The target is a bacterial bAvd-like domain-containing protein.

Target sequence: MAKEVDAITQIYDFVLWFIPKIDKFPRNRRFVLGDRIEVLTLEILELLIEAAYTRRKSTLLRTANLKLEKLRYLVRLAKDLQAINLKAYGHAAKLLDGAGRSIGGWLKYSENEKPQASV

Starting binder: MTKLRRILAGMARIHANWPGDFSPGDEAHRRVKRRIGRRSPKAFRYVREAYQALKRGDAKEALRVILEALPDLSEADRELFLEGFDEVVEAMQ

Backbone model:
Amino acid sequence: MAKEVDAITQIYDFVLWFIPKIDKFPRNRRFVLGDRIEVLTLEILELLIEAAYTRRKSTLLRTANLKLEKLRYLVRLAKDLQAINLKAYGHAAKLLDGAGRSIGGWLKYSENEKPQASV
Amino acid sequence: MTKLRRILAGMARIHANWPGDFSPGDEAHRRVKRRIGRRSPKAFRYVREAYQALKRGDAKEALRVILEALPDLSEADRELFLEGFDEVVEAMQ
């Protein structure tokens, strides 16, 4: 409960905060970079929500982790291209680091919770 | 984009622009009630709860309603919930 709710909530906190900033990206960045960040973030959130009510959590959570690494690079790129300032980047990085710890903890818990049946 | 992804993005934009004009959302909510209210009362009750949370400016409570609804509903009723709430969220934008 705590690990899955923490991960979902932390990604959604990022969504609530960052989507309005994407809407303020320079027009030449919004389509290529802003939209990609938005879609990737929402894909992560959808995977976490599905994992909360699906038995095969490990694949979903590993996919979410890989997408989160991509998201970190895109957010850094947004800072490097000056679509967000350094203060916004620092806050984004803090939110994503917290979410990453929660997803990682959830993944470890899900992989250790029940031994798989032997053939 | 899936209905769930549209819903989550739309909720974030509604939250950012709150309180907004709720007349289009109210109209969509009435259409959804007519379409699914008797057919799946449980799915419609979740649509109503999530919509009322958005009207209060509480996107995180709307998310909590989604997180409660998805495991509680059958596969068919999940689709009715997602279809109905997607219509309401789209109308509010």
């Amino acid at each position: 409960m705590a690990k899955e709710v923490d991960a979902i909530t932390q990604i959604y906190d990022f969504v609530l905060w960052f989507i309005p900033k994407i809407d303020k990206f320079p027009r030449n960045r919004r389509f290529v970079l802003g939209d990609r960040i938005e879609v990737l973030t929402l894909e992560i959130l959808e995977l976490l929500i599905e994992a909360a009510y699906t038995r095969r959590k490990s694949t979903l959570l590993r996919t979410a982790n890989l997408k989160l690494e991509k998201l970190r690079y895109l957010v850094r790129l947004a800072k490097d291209l000056q679509a967000i300032n350094l203060k916004a980047y620092g806050h984004a990085a803090k939110l994503l680091d917290g979410a990453g710890r929660s997803i990682g903890g959830w993944l470890k818990y899900s992989e250790n919770e029940k031994p798989q049946a032997s053939v | 984009m899936t209905k769930l992804r549209r819903i989550l993005a739309g909720m974030a934009r509604i939250h950012a622009n709150w309180p907004g004009d709720f007349s289009p959302g109210d109209e969509a909510h009435r259409r959804v009630k007519r379409r699914i209210g008797r057919r799946s009362p449980k799915a419609f009750r979740y649509v109503r709860e999530a919509y009322q949370a958005l009207k209060r400016g509480d996107a995180k409570e709307a998310l909590r309603v989604i997180l409660e609804a998805l495991p509680d509903l059958s596969e068919a009723d999940r689709e009715l919930f997602l279809e109905g709430f997607d219509e309401v969220v789209e109308a509010m934008q």

All structures and outcomes here come from computed predictions of the interface, with no affinity measured.

Changing binder leucine 70 to alanine is expected to hurt relative to the starting design, which remains the reference. Both side chains reach from helix 4 to the target's Tyr53, but a methyl group probably covers too little of the aromatic ring to replace leucine.

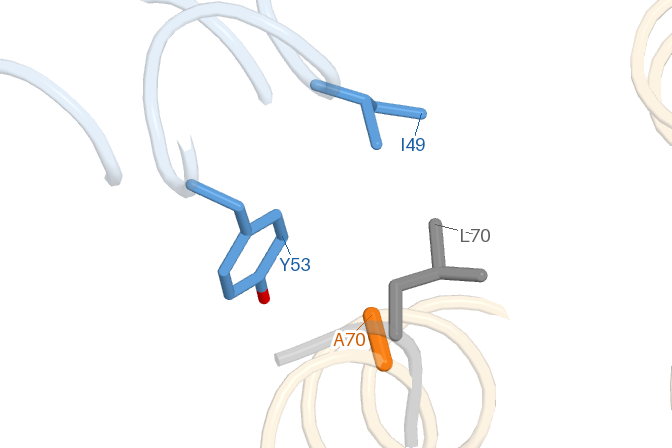
Leucine 70 to alanine, with the old side chain in gray, the new one in orange, and target Ile49 and Tyr53 in blue. Here and below, any dashes link polar atoms that lie close in one sampled model; some don't hold up in repeat predictions, and the text doesn't count them.

Alanine 59 to isoleucine, also in binder helix 4, is predicted to be tolerated. Alanine touches target Leu16, and isoleucine reaches Tyr12 as well. There seems to be room for a larger hydrophobic group, but it brings no clear gain and is not kept.

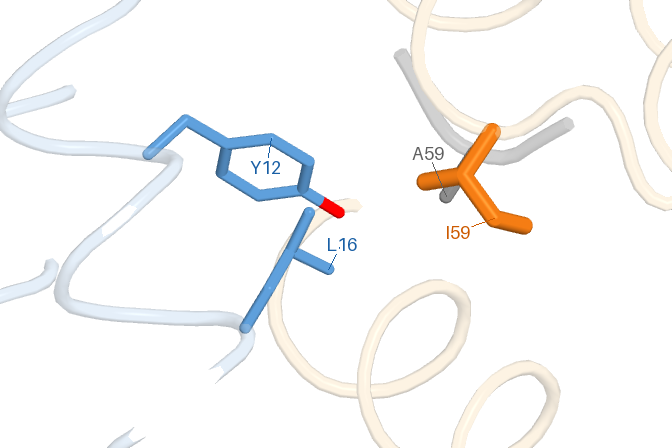
Alanine 59 to isoleucine, beside target Tyr12 and Leu16.

In binder helix 1, methionine 11 to tryptophan leaves predicted affinity about the same. Methionine rests against target Tyr12, while the indole also hydrogen bonds to it and touches Leu16. Other contacts shift, with binder Ala9 leaving target Leu42 and binder Arg13 leaving Ile19, so gains and losses may cancel. Methionine stays.

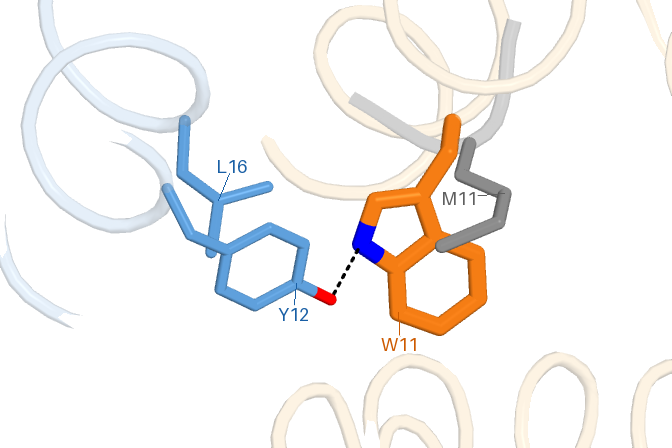
Methionine 11 to tryptophan, with target Tyr12 and Leu16.

Lysine 60 to tyrosine, in binder helix 4, is expected to enhance affinity. Lysine forms a salt bridge with target Asp13 and touches Leu16. Tyrosine replaces the salt bridge with a hydrogen bond and lies against both Tyr12 and Leu16, while binder Pro71 comes into contact with target Tyr53. A ring with a polar tip plausibly suits this hydrophobic patch bordered by an acid. This mutant becomes the reference.

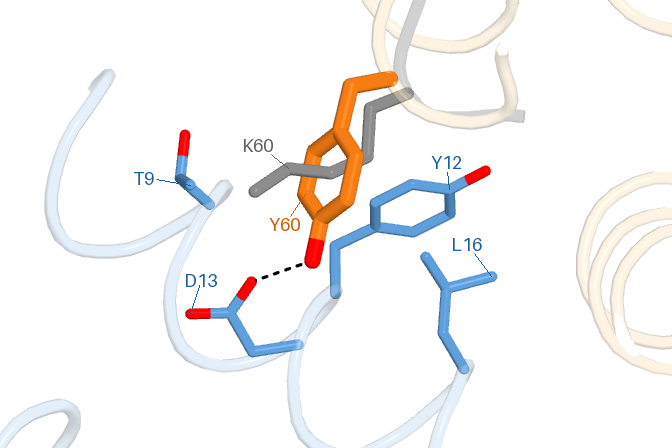
Lysine 60 to tyrosine, among target Thr9, Tyr12, Asp13 and Leu16.

Binder leucine 8 to tryptophan scores far below the new reference. Leucine extends from helix 1 to target Leu45 and Ile49. Tryptophan adds Tyr12 and Leu42, but the binder's Thr2, Arg5 and Ala9 lose their packing against target Glu46, Glu43 and Leu42, respectively. The bulky ring probably wedges this stretch of the binder away from the surface.

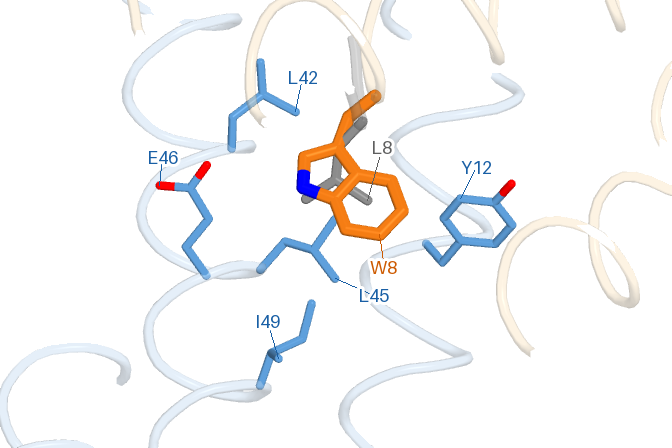
Leucine 8 to tryptophan, with target Tyr12, Leu42, Leu45 and Ile49.

With alanine 12 to leucine, one turn along the same binder helix, predicted affinity is much lower. Alanine nestles among target Val15, Leu16 and Ile19. Leucine trades Ile19 for Leu42, while binder Arg5 and Ala9 lose Leu42 and binder Met11 loses target Tyr12. A salt bridge gained between Arg5 and target Glu43 does not compensate. The helix likely needs a small residue here to sit close, and alanine is retained.

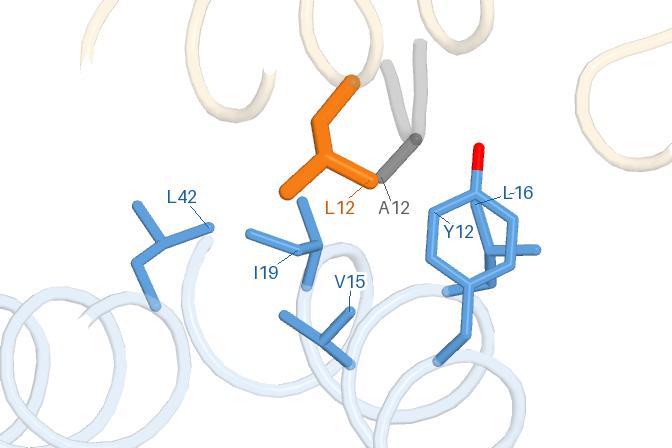
Alanine 12 to leucine, among target Val15, Leu16, Ile19 and Leu42.

Proline 71 to leucine, in binder helix 4, is predicted to be damaging. Either residue touches target Tyr53, but in the mutant binder Leu67 no longer meets target Ile8. Proline may set a local backbone shape that positions its neighbors, and it stays.

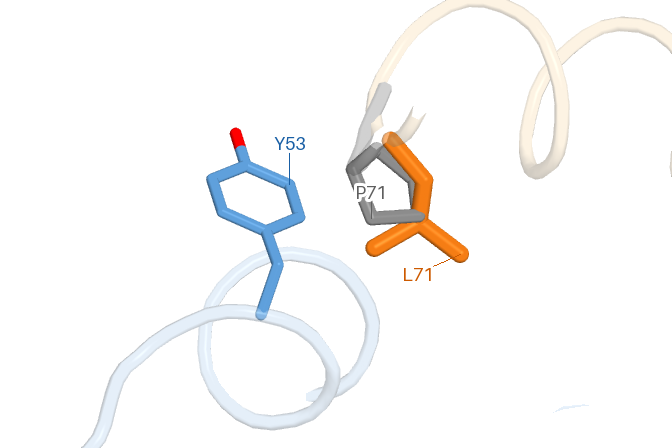
Proline 71 to leucine, next to target Tyr53.

Substituting in binder helix 5, arginine 78 to lysine scores level with the reference. Arginine lies against target Tyr53, which the shorter lysine only grazes, and binder Thr2 loses its packing against target Glu46. Those contacts appear to matter little, and the reference is unchanged.

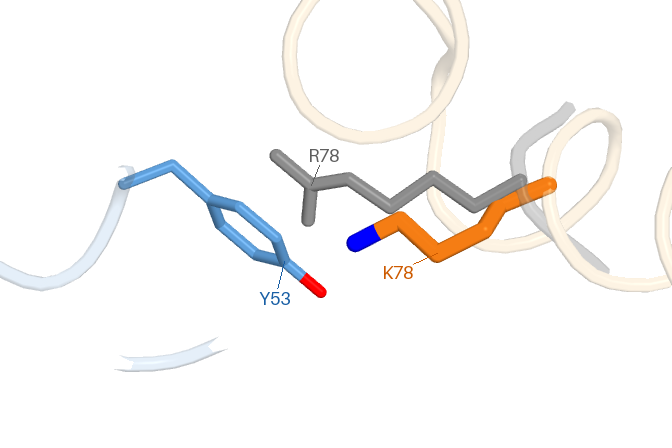
Arginine 78 to lysine, near target Tyr53.

Binder alanine 59 to glycine is expected to reduce affinity. The backbone hydrogen bond to target Tyr12 survives, but the methyl group that touches Tyr12 and Leu16 in the current reference is gone. Binder Tyr60 gains target Thr9, while binder Ala9 loses Leu42. Since isoleucine was tolerated earlier, this site seems to need some nonpolar side chain, and glycine may also loosen helix 4. Alanine remains.

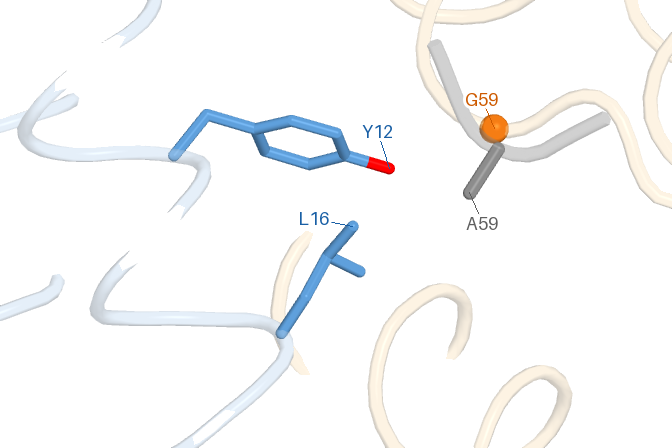
Alanine 59 to glycine, with target Tyr12 and Leu16.

The mutant with binder leucine 70 to valine scores below the reference and is dropped. Valine still touches target Tyr53, although binder Ala9 loses target Leu42. Taken with the alanine result, this suggests that leucine's longer reach matters beside the ring.

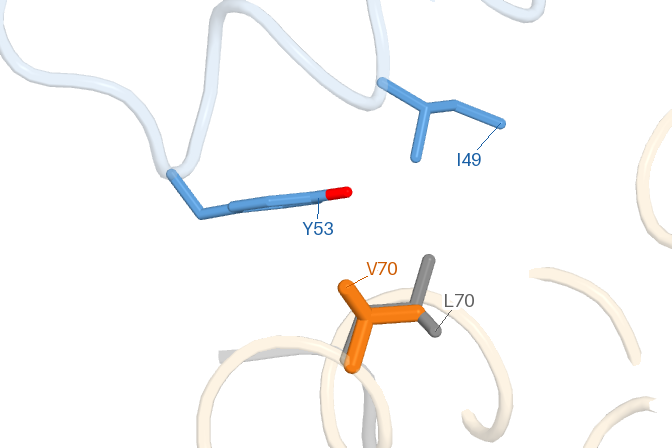
Leucine 70 to valine, beside target Ile49 and Tyr53.

Binder methionine 11 to leucine is predicted to be neutral. Where methionine sits against target Tyr12, leucine only brushes Tyr12 and Leu16, and binder Ala59 loses its packing with Tyr12. With tryptophan also tolerated, position 11 looks permissive toward hydrophobic side chains. The substitution is not carried forward.

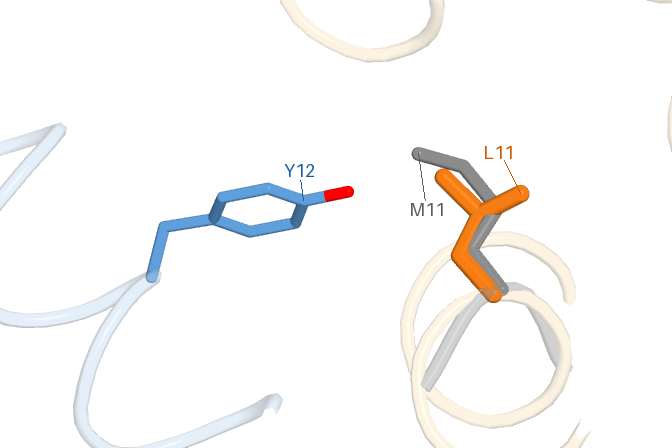
Methionine 11 to leucine, near target Tyr12.

Leucine 63 to isoleucine, in binder helix 4, is expected to hurt badly. Both isomers contact target Tyr12, and binder Tyr60 gains target Thr9. However, binder Arg5, Met11 and Ala12 lose packing against target Glu46, Tyr12 and Val15, respectively. Isoleucine branches closer to the backbone, which may disturb how helices 1 and 4 settle on the target together. Leucine is kept.

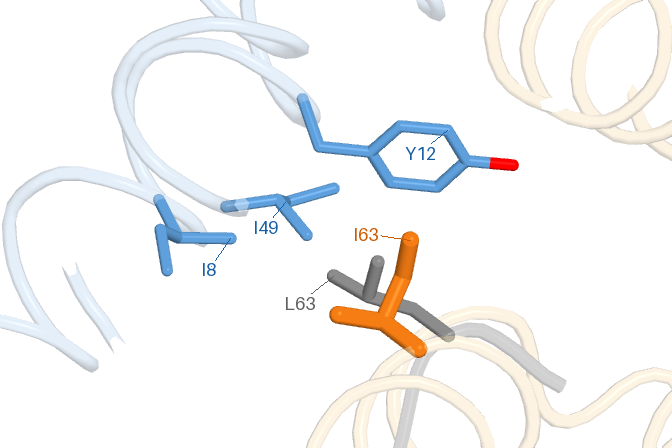
Leucine 63 to isoleucine, among target Ile8, Tyr12 and Ile49.

For arginine 5 to glutamine, in binder helix 1, predicted affinity is higher. Arginine runs along target Leu42, Glu43 and Glu46 and forms a salt bridge with Glu46. Glutamine gives up Glu43, keeps the others and hydrogen bonds to Glu46. A shorter, neutral side chain may be easier to fix in place and partly bury, although the contacts alone do not explain the gain. This mutant, which also carries Tyr60, becomes the reference.

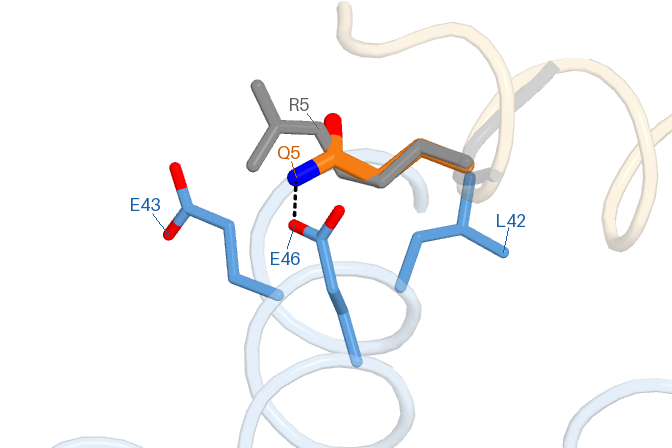
Arginine 5 to glutamine, with target Leu42, Glu43 and Glu46.

Binder tyrosine 60 to tryptophan scores about the same as this reference. Tryptophan spreads across target Thr9, Tyr12, Asp13 and Leu16, but the hydrogen bond to Asp13 disappears, as does the packing of binder Ala59 against Tyr12. Broader coverage may offset those losses. Tyrosine stays.

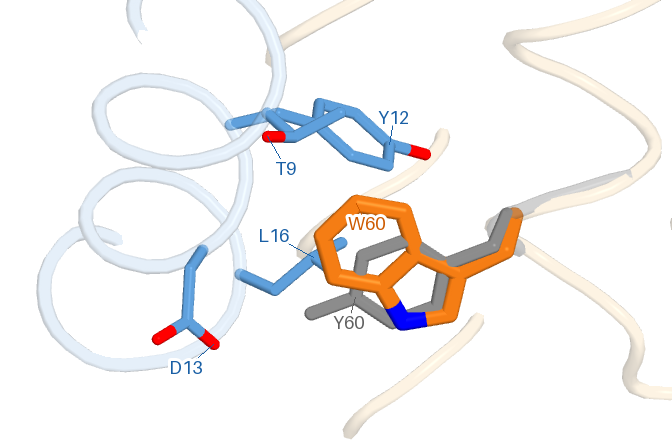
Tyrosine 60 to tryptophan, among target Thr9, Tyr12, Asp13 and Leu16.

At the binder's N-terminus, methionine 1 to proline is predicted to be tolerated. Methionine, in a loop, only skims target Val39 and Leu42, and proline makes no lasting contact. There is apparently little to lose, and the reference stands.

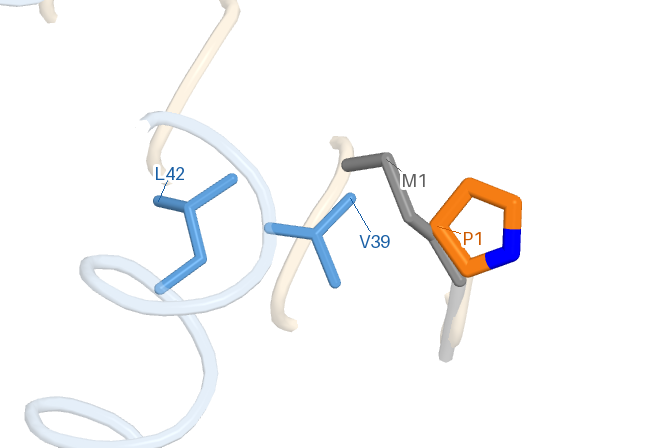
Methionine 1 to proline, with target Val39 and Leu42.

Binder methionine 1 to alanine is expected neither to help nor to hurt. Alanine also gives up methionine's faint contacts, supporting the view that this terminal position contributes little. It is not adopted.

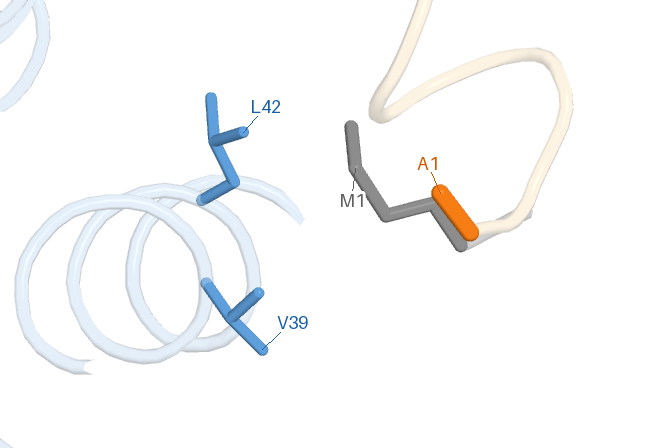
Methionine 1 to alanine, with target Val39 and Leu42.

Alanine 9 to leucine, in binder helix 1, leaves predicted affinity essentially unchanged. Alanine touches target Leu42, and leucine extends to Ile19 and Glu38 too. Meanwhile, binder Ala12 loses target Val15, Leu16 and Ile19, so the added bulk seems to exchange one patch of contact for another. Alanine is retained.

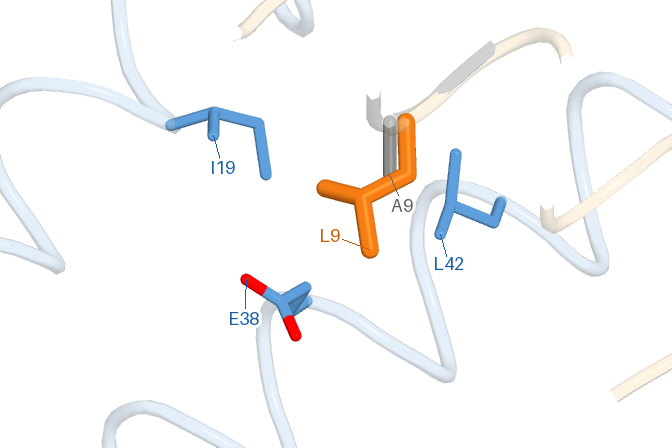
Alanine 9 to leucine, beside target Ile19, Glu38 and Leu42.

The best design combines lysine 60 to tyrosine with arginine 5 to glutamine. It scores far above the starting binder, and its interface is predicted with confidence.

Final binder: MTKLQRILAGMARIHANWPGDFSPGDEAHRRVKRRIGRRSPKAFRYVREAYQALKRGDAYEALRVILEALPDLSEADRELFLEGFDEVVEAMQ

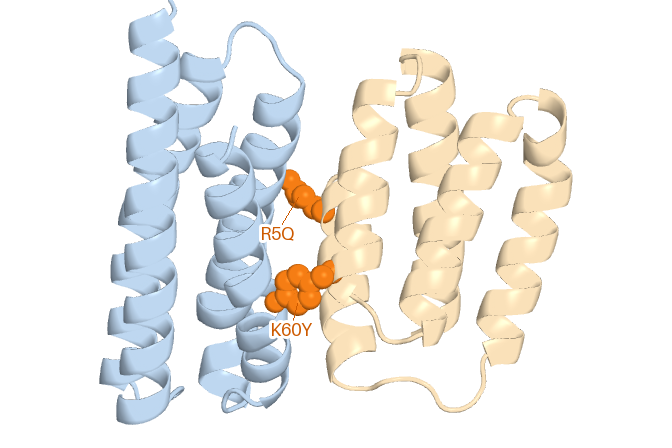
The final complex, with the target in pale blue, the binder in pale orange, and the substituted side chains Gln5 and Tyr60 as orange spheres.

For this target, the predictions favor a binder whose helices 1 and 4 fit closely over the hydrophobic surface around target Tyr12, Leu16, Leu42, Leu45, Ile49 and Tyr53. At the acidic edges, neutral side chains can do better than salt bridges. Binder position 60 favors an aromatic ring over target Tyr12 and Leu16, next to Asp13, and position 5 favors glutamine hydrogen bonding to target Glu46. Binder Arg13 keeps its salt bridges to target Asp23 and Glu38, but no mutant tests their value.

In the hydrophobic center, the predictions favor precise shapes on the binder: leucine at 8 against target Leu45, alanine at 12 against Val15, Leu16 and Ile19, leucine at 63 against Tyr12, and leucine at 70 with proline at 71 against Tyr53. Position 59 appears to need at least a methyl group, while binder positions 1, 9, 11 and 78 accept the substitutions tried without benefit. The changes to avoid most are extra bulk at 8 or 12 and isoleucine at 63, followed by shortening Leu70, glycine at 59 and leucine at 71. A side chain that touches more of the target is not necessarily expected to help, especially when its neighbors lose their own contacts.